An antibody Fv against a MarR-type helix-turn-helix protein

A tryptophan, set in a helix just ahead of a run of charged residues, is the most distinctive feature of this site. It belongs to the target, an HTH marR-type domain-containing protein from Bacillota, of which the sequence here may be a single domain. The site also takes in other helices, strands and a loop with alternating charges.

The target sequence is: MKKHYGGTLISQIKQLQDRVFNKILKEEGIYEFNGQQGRILFSLWKDEKLSLIELSKRTSLAKTTLSSMVERMKNDGLLIVEESKEDKRSLIIYLSNKTLSLESKINRATKRMGDIFYKGLSEEEASELDRLLNKVKENLKDE

The starting antibody Fv is: VH: QVQLQQPGAELVQPGTSVRLSCKASGYDFTRRYIHWVKQRPGQGLEWIGEISPRNGKTNYNEKFKTKATLTVDKSSSTAYMQLSSLTSEDSAVYYCTRGLSPGIPLGYWGQGTLVTVSA VL: DIQMTQSPASLSASVGETVTITCRASGNKENFIAWYQQKQGKSPQLLVYNANKLADGVPSRFSGSESGTQYSLKINSLQPEDFGSYYCQHHNANGYTFGSGTKLELK

The predicted pose of the binder on its target:
């Protein structure tokens, strides 16, 4: 059976991507959050509001880690956290006005990151890469 | 182009139920809550409730919690509101609406459905 | 439960005048306030969100402001197309509340 290096490559890509994206954020004048916090913000940007459980699923962050991050981001004015009226044990998390005011800068930053990440790939190759990465992600769930 | 399409009118009898539709197009239907708003002739706007098309989760204005039932059909990108036990107080225009983008409320509106509850 | 007290209920003005419509929110410091215009027989249209941000395509003669729990919509130099009804609206993650409305009529 031929040996593959996908896991090692993913670890290296994460390190490089975090470094590149933090540089892009700084160049766009975004000092309010870092790359890891950006994963949380972008999940909420895609969907209007999420529970902590839903956000944990979207980010693949452990619930305890995510809870700590959300609390810090709330205290920094990046997120709003409210009790659900329909389920008092549940918290609803969504973007603050401070974060929403950064929309044009965030859009430029994410476009620049995407252009670097997919550079030299055709639309078909980019789509296939996304599909394969998602399949690997699904294999790792529930382990 | 984001569009929310509603039928123009419904004529219904007291004591019955009616189901109003709101067909969404021009965006990923599962990404945004659909809201419903009531307006009686010559009166103001009342928020009825909202529904997530992704998972069917609802939030209702307490006033309408027993009057309205919100549902969605993802396959047809259509939101529904059922109004039960109709009375003359339910005669109104009913709008469906959606936010423009995350955090910007109620920016896209349907044209409204006029519900008339005949005697 | 946020209550929205909107005033005045009706207002008569001439083209070229400047008018102000107000809303007072009961309580919360995290009030997400929007303003809507509704012309007779038409759907409402968003004018202002987040108390003072103009929606795309809205003329700059409209402006929103806040002071404490009081919120204002100002319309400078009224145009014929500005007559109609205006509503303030509060929201949070759990719901939405509209003010009672202000009917702006040509004097």
């Amino acid at each position: 059976m031929k040996k593959h290096y996908g896991g090692t490559l993913i670890s290296q890509i994460k390190q490089l991507q975090d470094r590149v994206f933090n540089k892009i954020l700084k160049e766009e004048g975004i000092y309010e959050f870092n790359g890891q916090q950006g994963r949380i913000l972008f999940s909420l940007w895609k969907d209007e509001k999420l529970s902590l459980i839903e956000l944990s699923k979207r980010t693949s962050l452990a619930k305890t880690t995510l809870s700590s991050m959300v609390e810090r981001m709330k205290n920094d004015g990046l997120l709003i956290v409210e009790e659900s009226k329909e389920d008092k044990r549940s918290l609803i998390i969504y973007l603050s006005n401070k974060t929403l005011s950064l929309e044009s800068k965030i859009n430029r930053a994410t476009k620049r990151m995407g252009d670097i990440f997919y550079k030299g790939l055709s639309e078909e190759e980019a789509s296939e890469l996304d599909r394969l990465l998602n399949k690997v992600k699904e294999n790792l769930k529930d382990e | 182009q984001v569009q929310l399409q509603q039928p123009g009118a419904e004529l219904v009898q007291p004591g019955t139920s009616v189901r109003l539709s709101c067909k969404a197009s021009g965006y990923d239907f599962t990404r945004r809550y659909i809201h419903w708003v009531k307006q009686r002739p010559g009166q103001g706007l009342e928020w009825i409730g909202e529904i997530s098309p992704r998972n069917g989760k609802t939030n209702y204005n307490e006033k309408f919690k027993t009057k309205a039932t919100l549902t969605v059909d993802k396959s047809s990108s259509t939101a529904y509101m059922q109004l039960s036990s109709l009375t003359s107080e339910d005669s109104a225009v009913y709008y469906c609406t959606r936010g423009l983008s995350p955090g910007i409320p109620l920016g896209y509106w349907g044209q409204g459905t006029l519900v008339t509850v005949s005697a | 439960d946020i209550q929205m007290t909107q005033s005045p209920a009706s207002l008569s003005a001439s083209v070229g005048e400047t008018v102000t419509i107000t809303c007072r929110a009961s309580g919360n410091k995290e009030n997400f306030i929007a303003w809507y215009q509704q012309k007779q027989g038409k759907s409402p249209q968003l004018l202002v969100y987040n108390a003072n941000k103009l929606a795309d395509g809205v003329p700059s003669r409209f402006s929103g402001s806040e002071s404490g729990t009081q919120y204002s919509l100002k319309i400078n130099s009224l145009q014929p197309e500005d007559f109609g009804s205006y509503y303030c609206q509060h929201h949070n993650a759990n719901g939405y509340t509209f003010g009672s409305g202000t009917k702006l009529e040509l004097k």

Numbering runs sequentially along each chain. All structures here are computed, and every effect on binding is estimated from those models rather than measured.

At the outset, the heavy chain covers the target's Trp45 and the charged stretch after it. Heavy Pro102 rests on the tryptophan, heavy Arg54 pairs with target Asp47, and heavy Glu50 with target Lys49. The light chain lies across the strands and loop, with its Phe32 against target Ile80, Tyr94 and Asn97, and its CDR-L3 hydrogen-bonded to target Lys49, Glu82, Glu83 and Lys85. Each mutant is made from the best design so far, the incumbent, and compared with it.

Light G95D yields a binder that is predicted to grip the target more firmly than the starting design. The glycine, in CDR-L3, has no lasting contact, whereas the aspartate forms a salt bridge with target Lys85, a loop residue already paired with light Asp1. Added negative charge beside this lysine is a plausible source of the gain. Heavy Arg31 also picks up a salt bridge to target Asp47, although it comes near the like charge of target Arg58. This mutant becomes the incumbent.

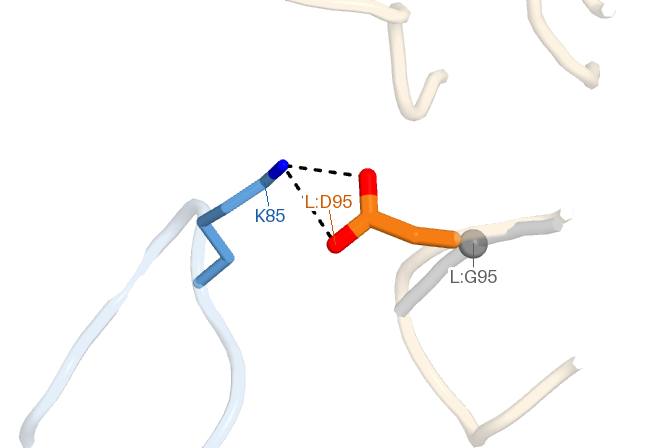
Light G95D beside target Lys85, with the old side chain in gray, the new one in orange and the target's residues in blue. Each close-up shows one of several predicted models, with close polar atoms joined by dashes; the discussion ignores those that don't recur across predictions.

With light F32Y/N94E in place, predicted binding is far weaker than for the incumbent. Phe32, in CDR-L1, lies against target Ile80, Tyr94 and Asn97, while light Asn94 hydrogen-bonds to the backbone of target Glu83 and Lys85. The replacements add a hydroxyl to the ring and turn a neutral amide into a longer, charged side chain. The mutant cannot be placed reliably on the target, so neither replacement can be singled out, and both are set aside.

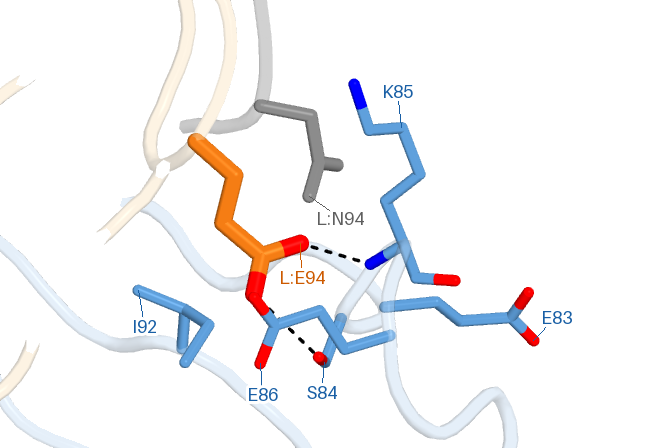
Light N94E with target Glu83, Ser84, Lys85, Glu86 and Ile92.

The binder is changed by light N92T/N94E, and what follows for predicted binding is impairment. Light Asn92 only grazes target Glu82 and Tyr94, so it has little to lose. Glutamate at light 94 is common to this mutant and the previous one, and it may disturb the asparagine's hold on the loop backbone, but without a trustworthy model of the complex this remains a guess. The incumbent stays.

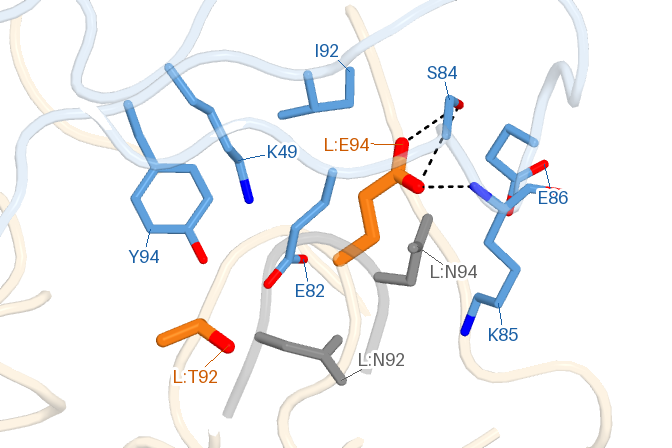
Light N92T/N94E with target Glu82, Ser84, Lys85 and Tyr94 among the surrounding residues.

When heavy G103E and light F32Y/N92T/N94E are introduced into the incumbent, modelled binding is improved. Heavy Gly103, in CDR-H3, merely brushes target Leu100. The glutamate reaches target Ile80, Ser96 and Asn97 and hydrogen-bonds to the Asn97 backbone. The binder shifts on the target, leaving light Tyr32 and Thr92 with only faint contact. Light Glu94 hydrogen-bonds to target Ser84, lies against Ile92 and keeps the bond to the Lys85 backbone.

In the shifted pose, heavy Arg31 leaves target Asp47 and Arg58 for Trp45, and heavy Arg54 hydrogen-bonds to the backbone of target Lys46 as heavy Arg32 lets it go. It is tempting to credit G103E, since the light replacements fare poorly in pairs, but it is never tested alone, nor are the light three tested together without it. Replacements that lose in one setting can evidently belong to a gain in another. All four are carried forward.

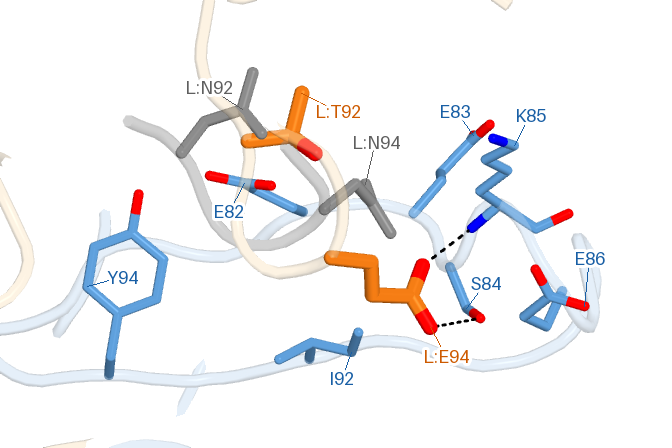
Light N92T/N94E with target Glu82, Ser84, Lys85, Ile92 and Tyr94.

Heavy R31V with light D95Q yields a binder expected to hold the target far less firmly than the incumbent. Heavy Arg31, in CDR-H1, lies on target Trp45, hydrogen-bonds to its backbone and pairs with the target's Glu103. Valine has neither the reach nor the charge for this, and glutamine at light 95 cannot form a salt bridge with target Lys85. No dependable pose emerges, and either loss could be responsible. The pair is dropped.

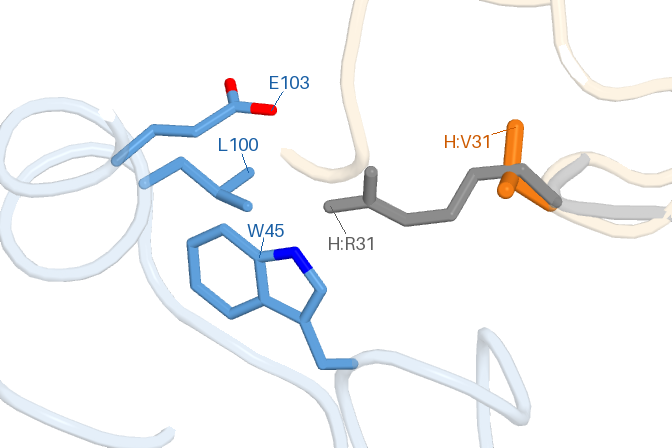
Heavy R31V, laid onto the incumbent's pose, with target Trp45, Leu100 and Glu103.

With heavy Y33N in place, computed binding is much weaker than for the incumbent. Tyr33, also in CDR-H1, lies against target Glu48 and Lys49, and its backbone hydrogen-bonds to Glu48. The mutant finds no convincing position on the target. Asparagine retains the same backbone atoms, so the likely loss is the broad ring, which suits the aliphatic stems of these charged residues. The tyrosine is kept.

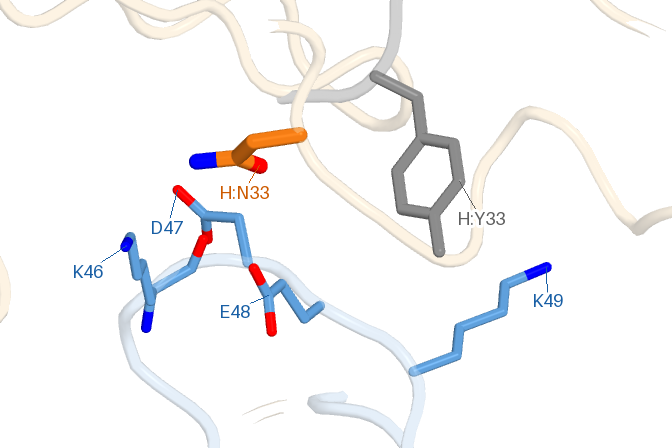
Heavy Y33N with target Lys46, Asp47, Glu48 and Lys49.

The binder is changed by light E30V, and the predicted consequence is severe impairment. Glu30, in CDR-L1, scarcely reaches target Val81, and the valine has no persistent contact at all. Elsewhere, heavy Arg31 no longer rests on target Trp45. The local contacts do not explain so large an effect. The glutamate remains.

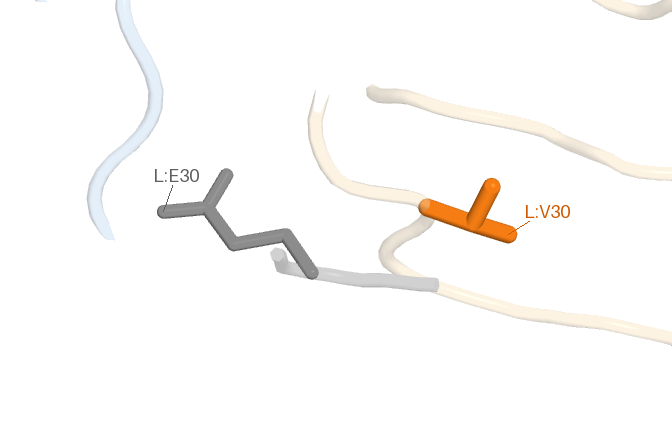
Light E30V, with the old binder laid onto the new pose and no target residue close enough to be drawn.

When heavy R31Q/Y33D/P102L/E103I is introduced into the incumbent, predicted binding is greatly weakened. Besides the arginine and tyrosine of CDR-H1, this removes Pro102, which now nestles against target Glu48, Tyr94 and Leu100, and the side chain that hydrogen-bonds to target Asn97. Aspartate at heavy 33 would also put negative charge near target Glu48. The placement of the mutant is uncertain and the loss cannot be apportioned. None of these replacements is retained.

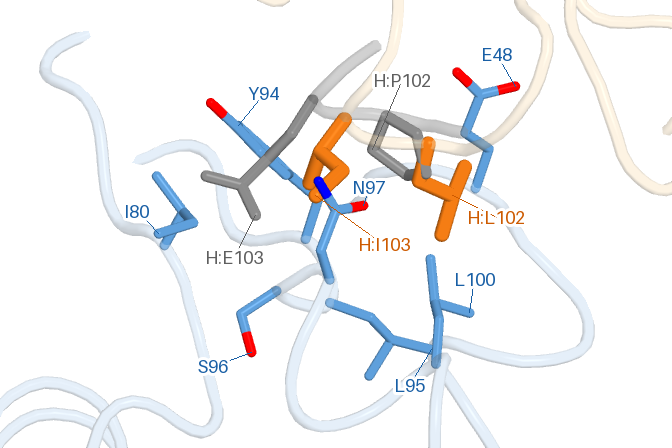
Heavy P102L/E103I, laid onto the incumbent's pose, with target Glu48, Ile80, Tyr94, Asn97 and Leu100.

Light E30Y/Y32F/T92L/E94Y yields a binder modelled as gripping the target less firmly than the incumbent. It settles in a different pose, with light Tyr30 against target Asp130, outside the original site. Light Phe32 and Leu92 make no sustained contact, and light Tyr94 only skims target Lys46, so the glutamate's hydrogen bonds to target Ser84 and Lys85 are gone. The added hydrophobic surface seems a poor exchange for a polar hold on the loop. The incumbent is unchanged.

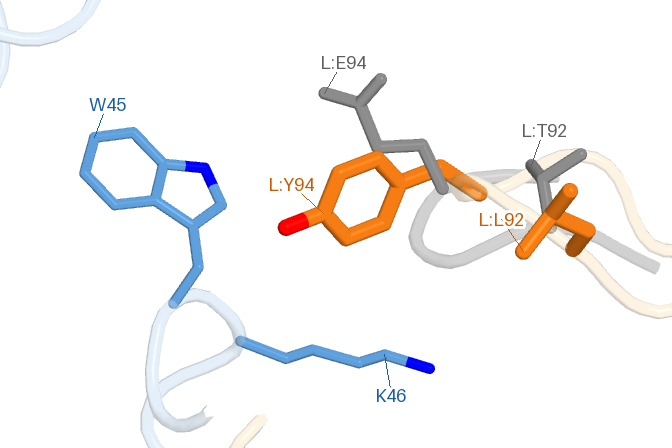
Light T92L/E94Y, with the old binder laid onto the new pose, near target Trp45 and Lys46.

With heavy E103F in place, binding is predicted to fall far below that of the incumbent. The phenylalanine lies against target Ile80, Tyr94 and Asn97, a seemingly reasonable home for a ring, but it cannot hydrogen-bond to the Asn97 backbone. Heavy Ser101 also loses its hydrogen bond to that residue, heavy Arg31 its packing on target Trp45, and light Asp1 its salt bridge to target Lys85. The position appears to need a polar tip, and the ring may unseat the binder more widely. The glutamate stays.

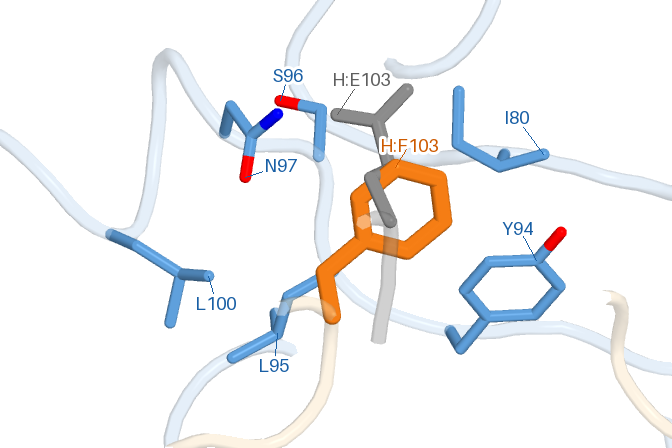
Heavy E103F with target Ile80, Tyr94, Ser96 and Asn97.

The binder is changed by light T92L, and what follows in the prediction is heavy impairment. The threonine makes only glancing contact with target Glu82, and no reliable complex is obtained with leucine. Lost contacts do not account for this. A larger, wholly nonpolar side chain may sit badly beside the acid or alter CDR-L3, whose neighboring light Ala93 bonds to the target through its backbone. Threonine is retained.

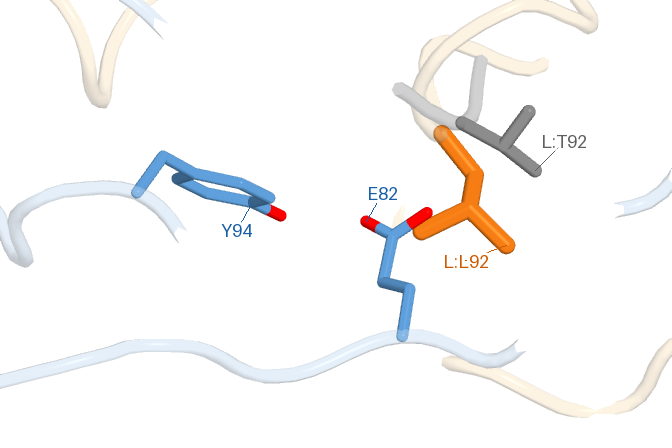
Light T92L, laid onto the incumbent's pose, with target Glu82 and Tyr94.

When heavy Y33M/E103W is introduced into the incumbent, computed binding is sharply weakened. Methionine preserves the backbone hydrogen bond and packing with target Glu48 but loses target Lys49. Tryptophan lies against target Ile80 and Ser96 yet gives up Asn97, as does the adjacent heavy Ile104. Both changes echo the single replacements at these positions, though their shares cannot be separated. The mutant is discarded.

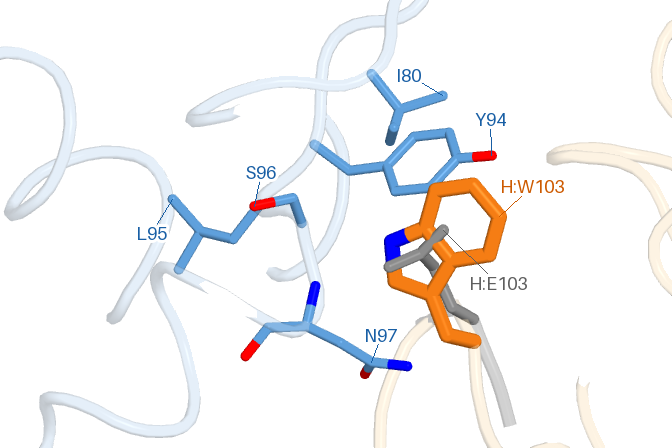
Heavy E103W with target Ile80, Tyr94, Ser96 and Asn97.

Heavy E103Q with light A55L yields a binder predicted to grip the target more firmly than the incumbent. Glutamine keeps the glutamate's packing and its hydrogen bond to the target's Asn97 backbone, and adds contact with target Tyr94, which light Ala93 relinquishes. A neutral amide should be less costly to bury than a carboxylate. Light position 55, in CDR-L2, has no regular contact before or after, making the glutamine the likelier contributor, although an indirect effect of the leucine is not excluded. Both pass into the new incumbent.

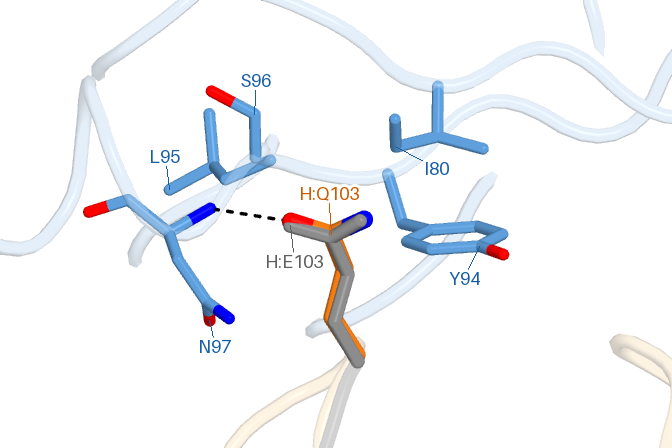
Heavy E103Q with target Ile80, Tyr94, Ser96 and Asn97.

With heavy R31K/Q103F and light Y32F/E94R in place, expected binding is far weaker than for the incumbent. Lysine keeps the charge at heavy 31 but lacks the flat guanidinium that suits a tryptophan. Phenylalanine at heavy 103 again removes the polar tip, light 32 loses a hydroxyl, and arginine at light 94 would bring positive charge toward target Lys85. With no credible pose, these remain possible causes only. The incumbent holds.

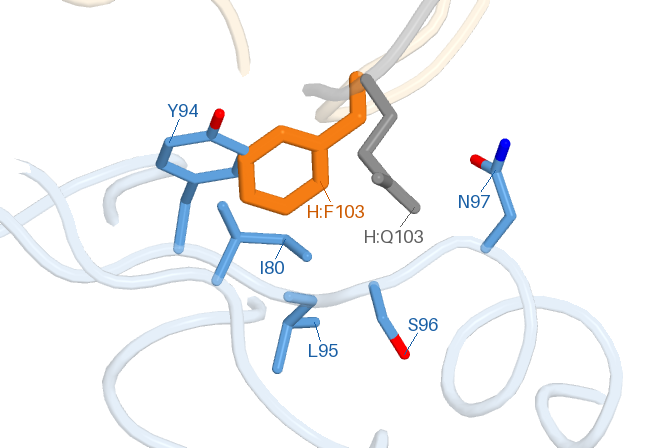
Heavy Q103F, laid onto the incumbent's pose, with target Ile80, Tyr94, Ser96 and Asn97.

The binder is changed by heavy R31Y/R32A/Y33A/R54Y, and the modelled result is a large impairment. The alanines strip away side chains that cover target Glu48 and Lys49, while the tyrosines cannot reproduce the salt bridges of heavy Arg31 and Arg54 to target Glu103 and Asp47. Any relief of repulsion between heavy Arg54 and target Arg58 is apparently outweighed. The complex cannot be modelled with confidence, and the mutant is not adopted.

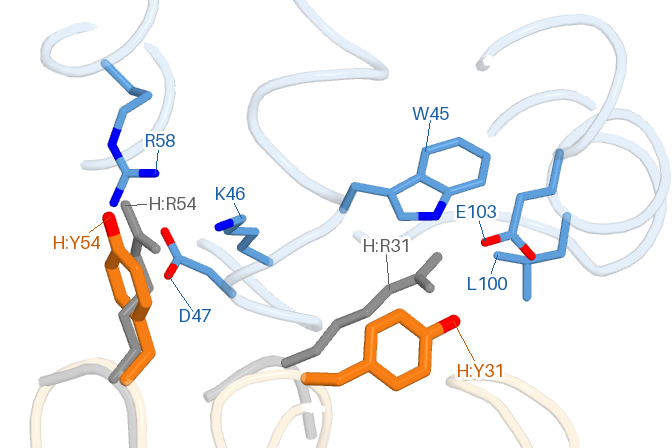
Heavy R31Y/R54Y with target Trp45, Asp47, Arg58 and Glu103.

The best design overall is therefore the one reached with heavy E103Q and light A55L. Relative to the start it carries heavy G103Q and light F32Y/A55L/N92T/N94E/G95D. It is predicted to bind far better than the starting design, with a moderately confident interface.

Its sequence is: VH: QVQLQQPGAELVQPGTSVRLSCKASGYDFTRRYIHWVKQRPGQGLEWIGEISPRNGKTNYNEKFKTKATLTVDKSSSTAYMQLSSLTSEDSAVYYCTRGLSPQIPLGYWGQGTLVTVSA VL: DIQMTQSPASLSASVGETVTITCRASGNKENYIAWYQQKQGKSPQLLVYNANKLLDGVPSRFSGSESGTQYSLKINSLQPEDFGSYYCQHHTAEDYTFGSGTKLELK

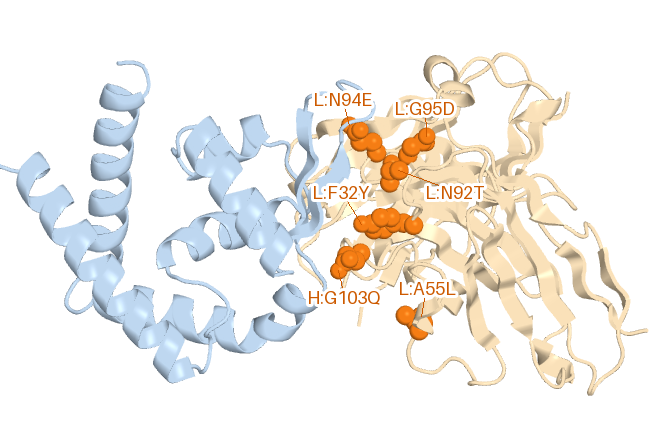
The whole final complex, with the target in pale blue, the binder in pale orange and the side chains that differ from the start as orange spheres.

The predictions favor a binder that meets this target largely through polar and charged groups. Heavy 103 does best with a long side chain ending in a polar tip, such as glutamine, that lies against target Ile80 and Tyr94 and bonds to the Asn97 backbone. Heavy 33 favors tyrosine over target Glu48 and Lys49, and light 95 an acid facing target Lys85. The best model also uses arginines at heavy 31 and 54 for target Trp45, Glu103 and Asp47, heavy Glu50 for target Lys49, heavy Pro102 against target Tyr94 and Leu100, and light Glu94 on the loop at target Ser84, although none of these is tested alone.

The predictions disfavor bulky aromatics at heavy 103, loss of the ring at heavy 33, and sweeping changes to the heavy chain's basic residues. They also disfavor valine at light 30 and leucine at light 92, where the existing polar residues matter more than their slight contacts suggest.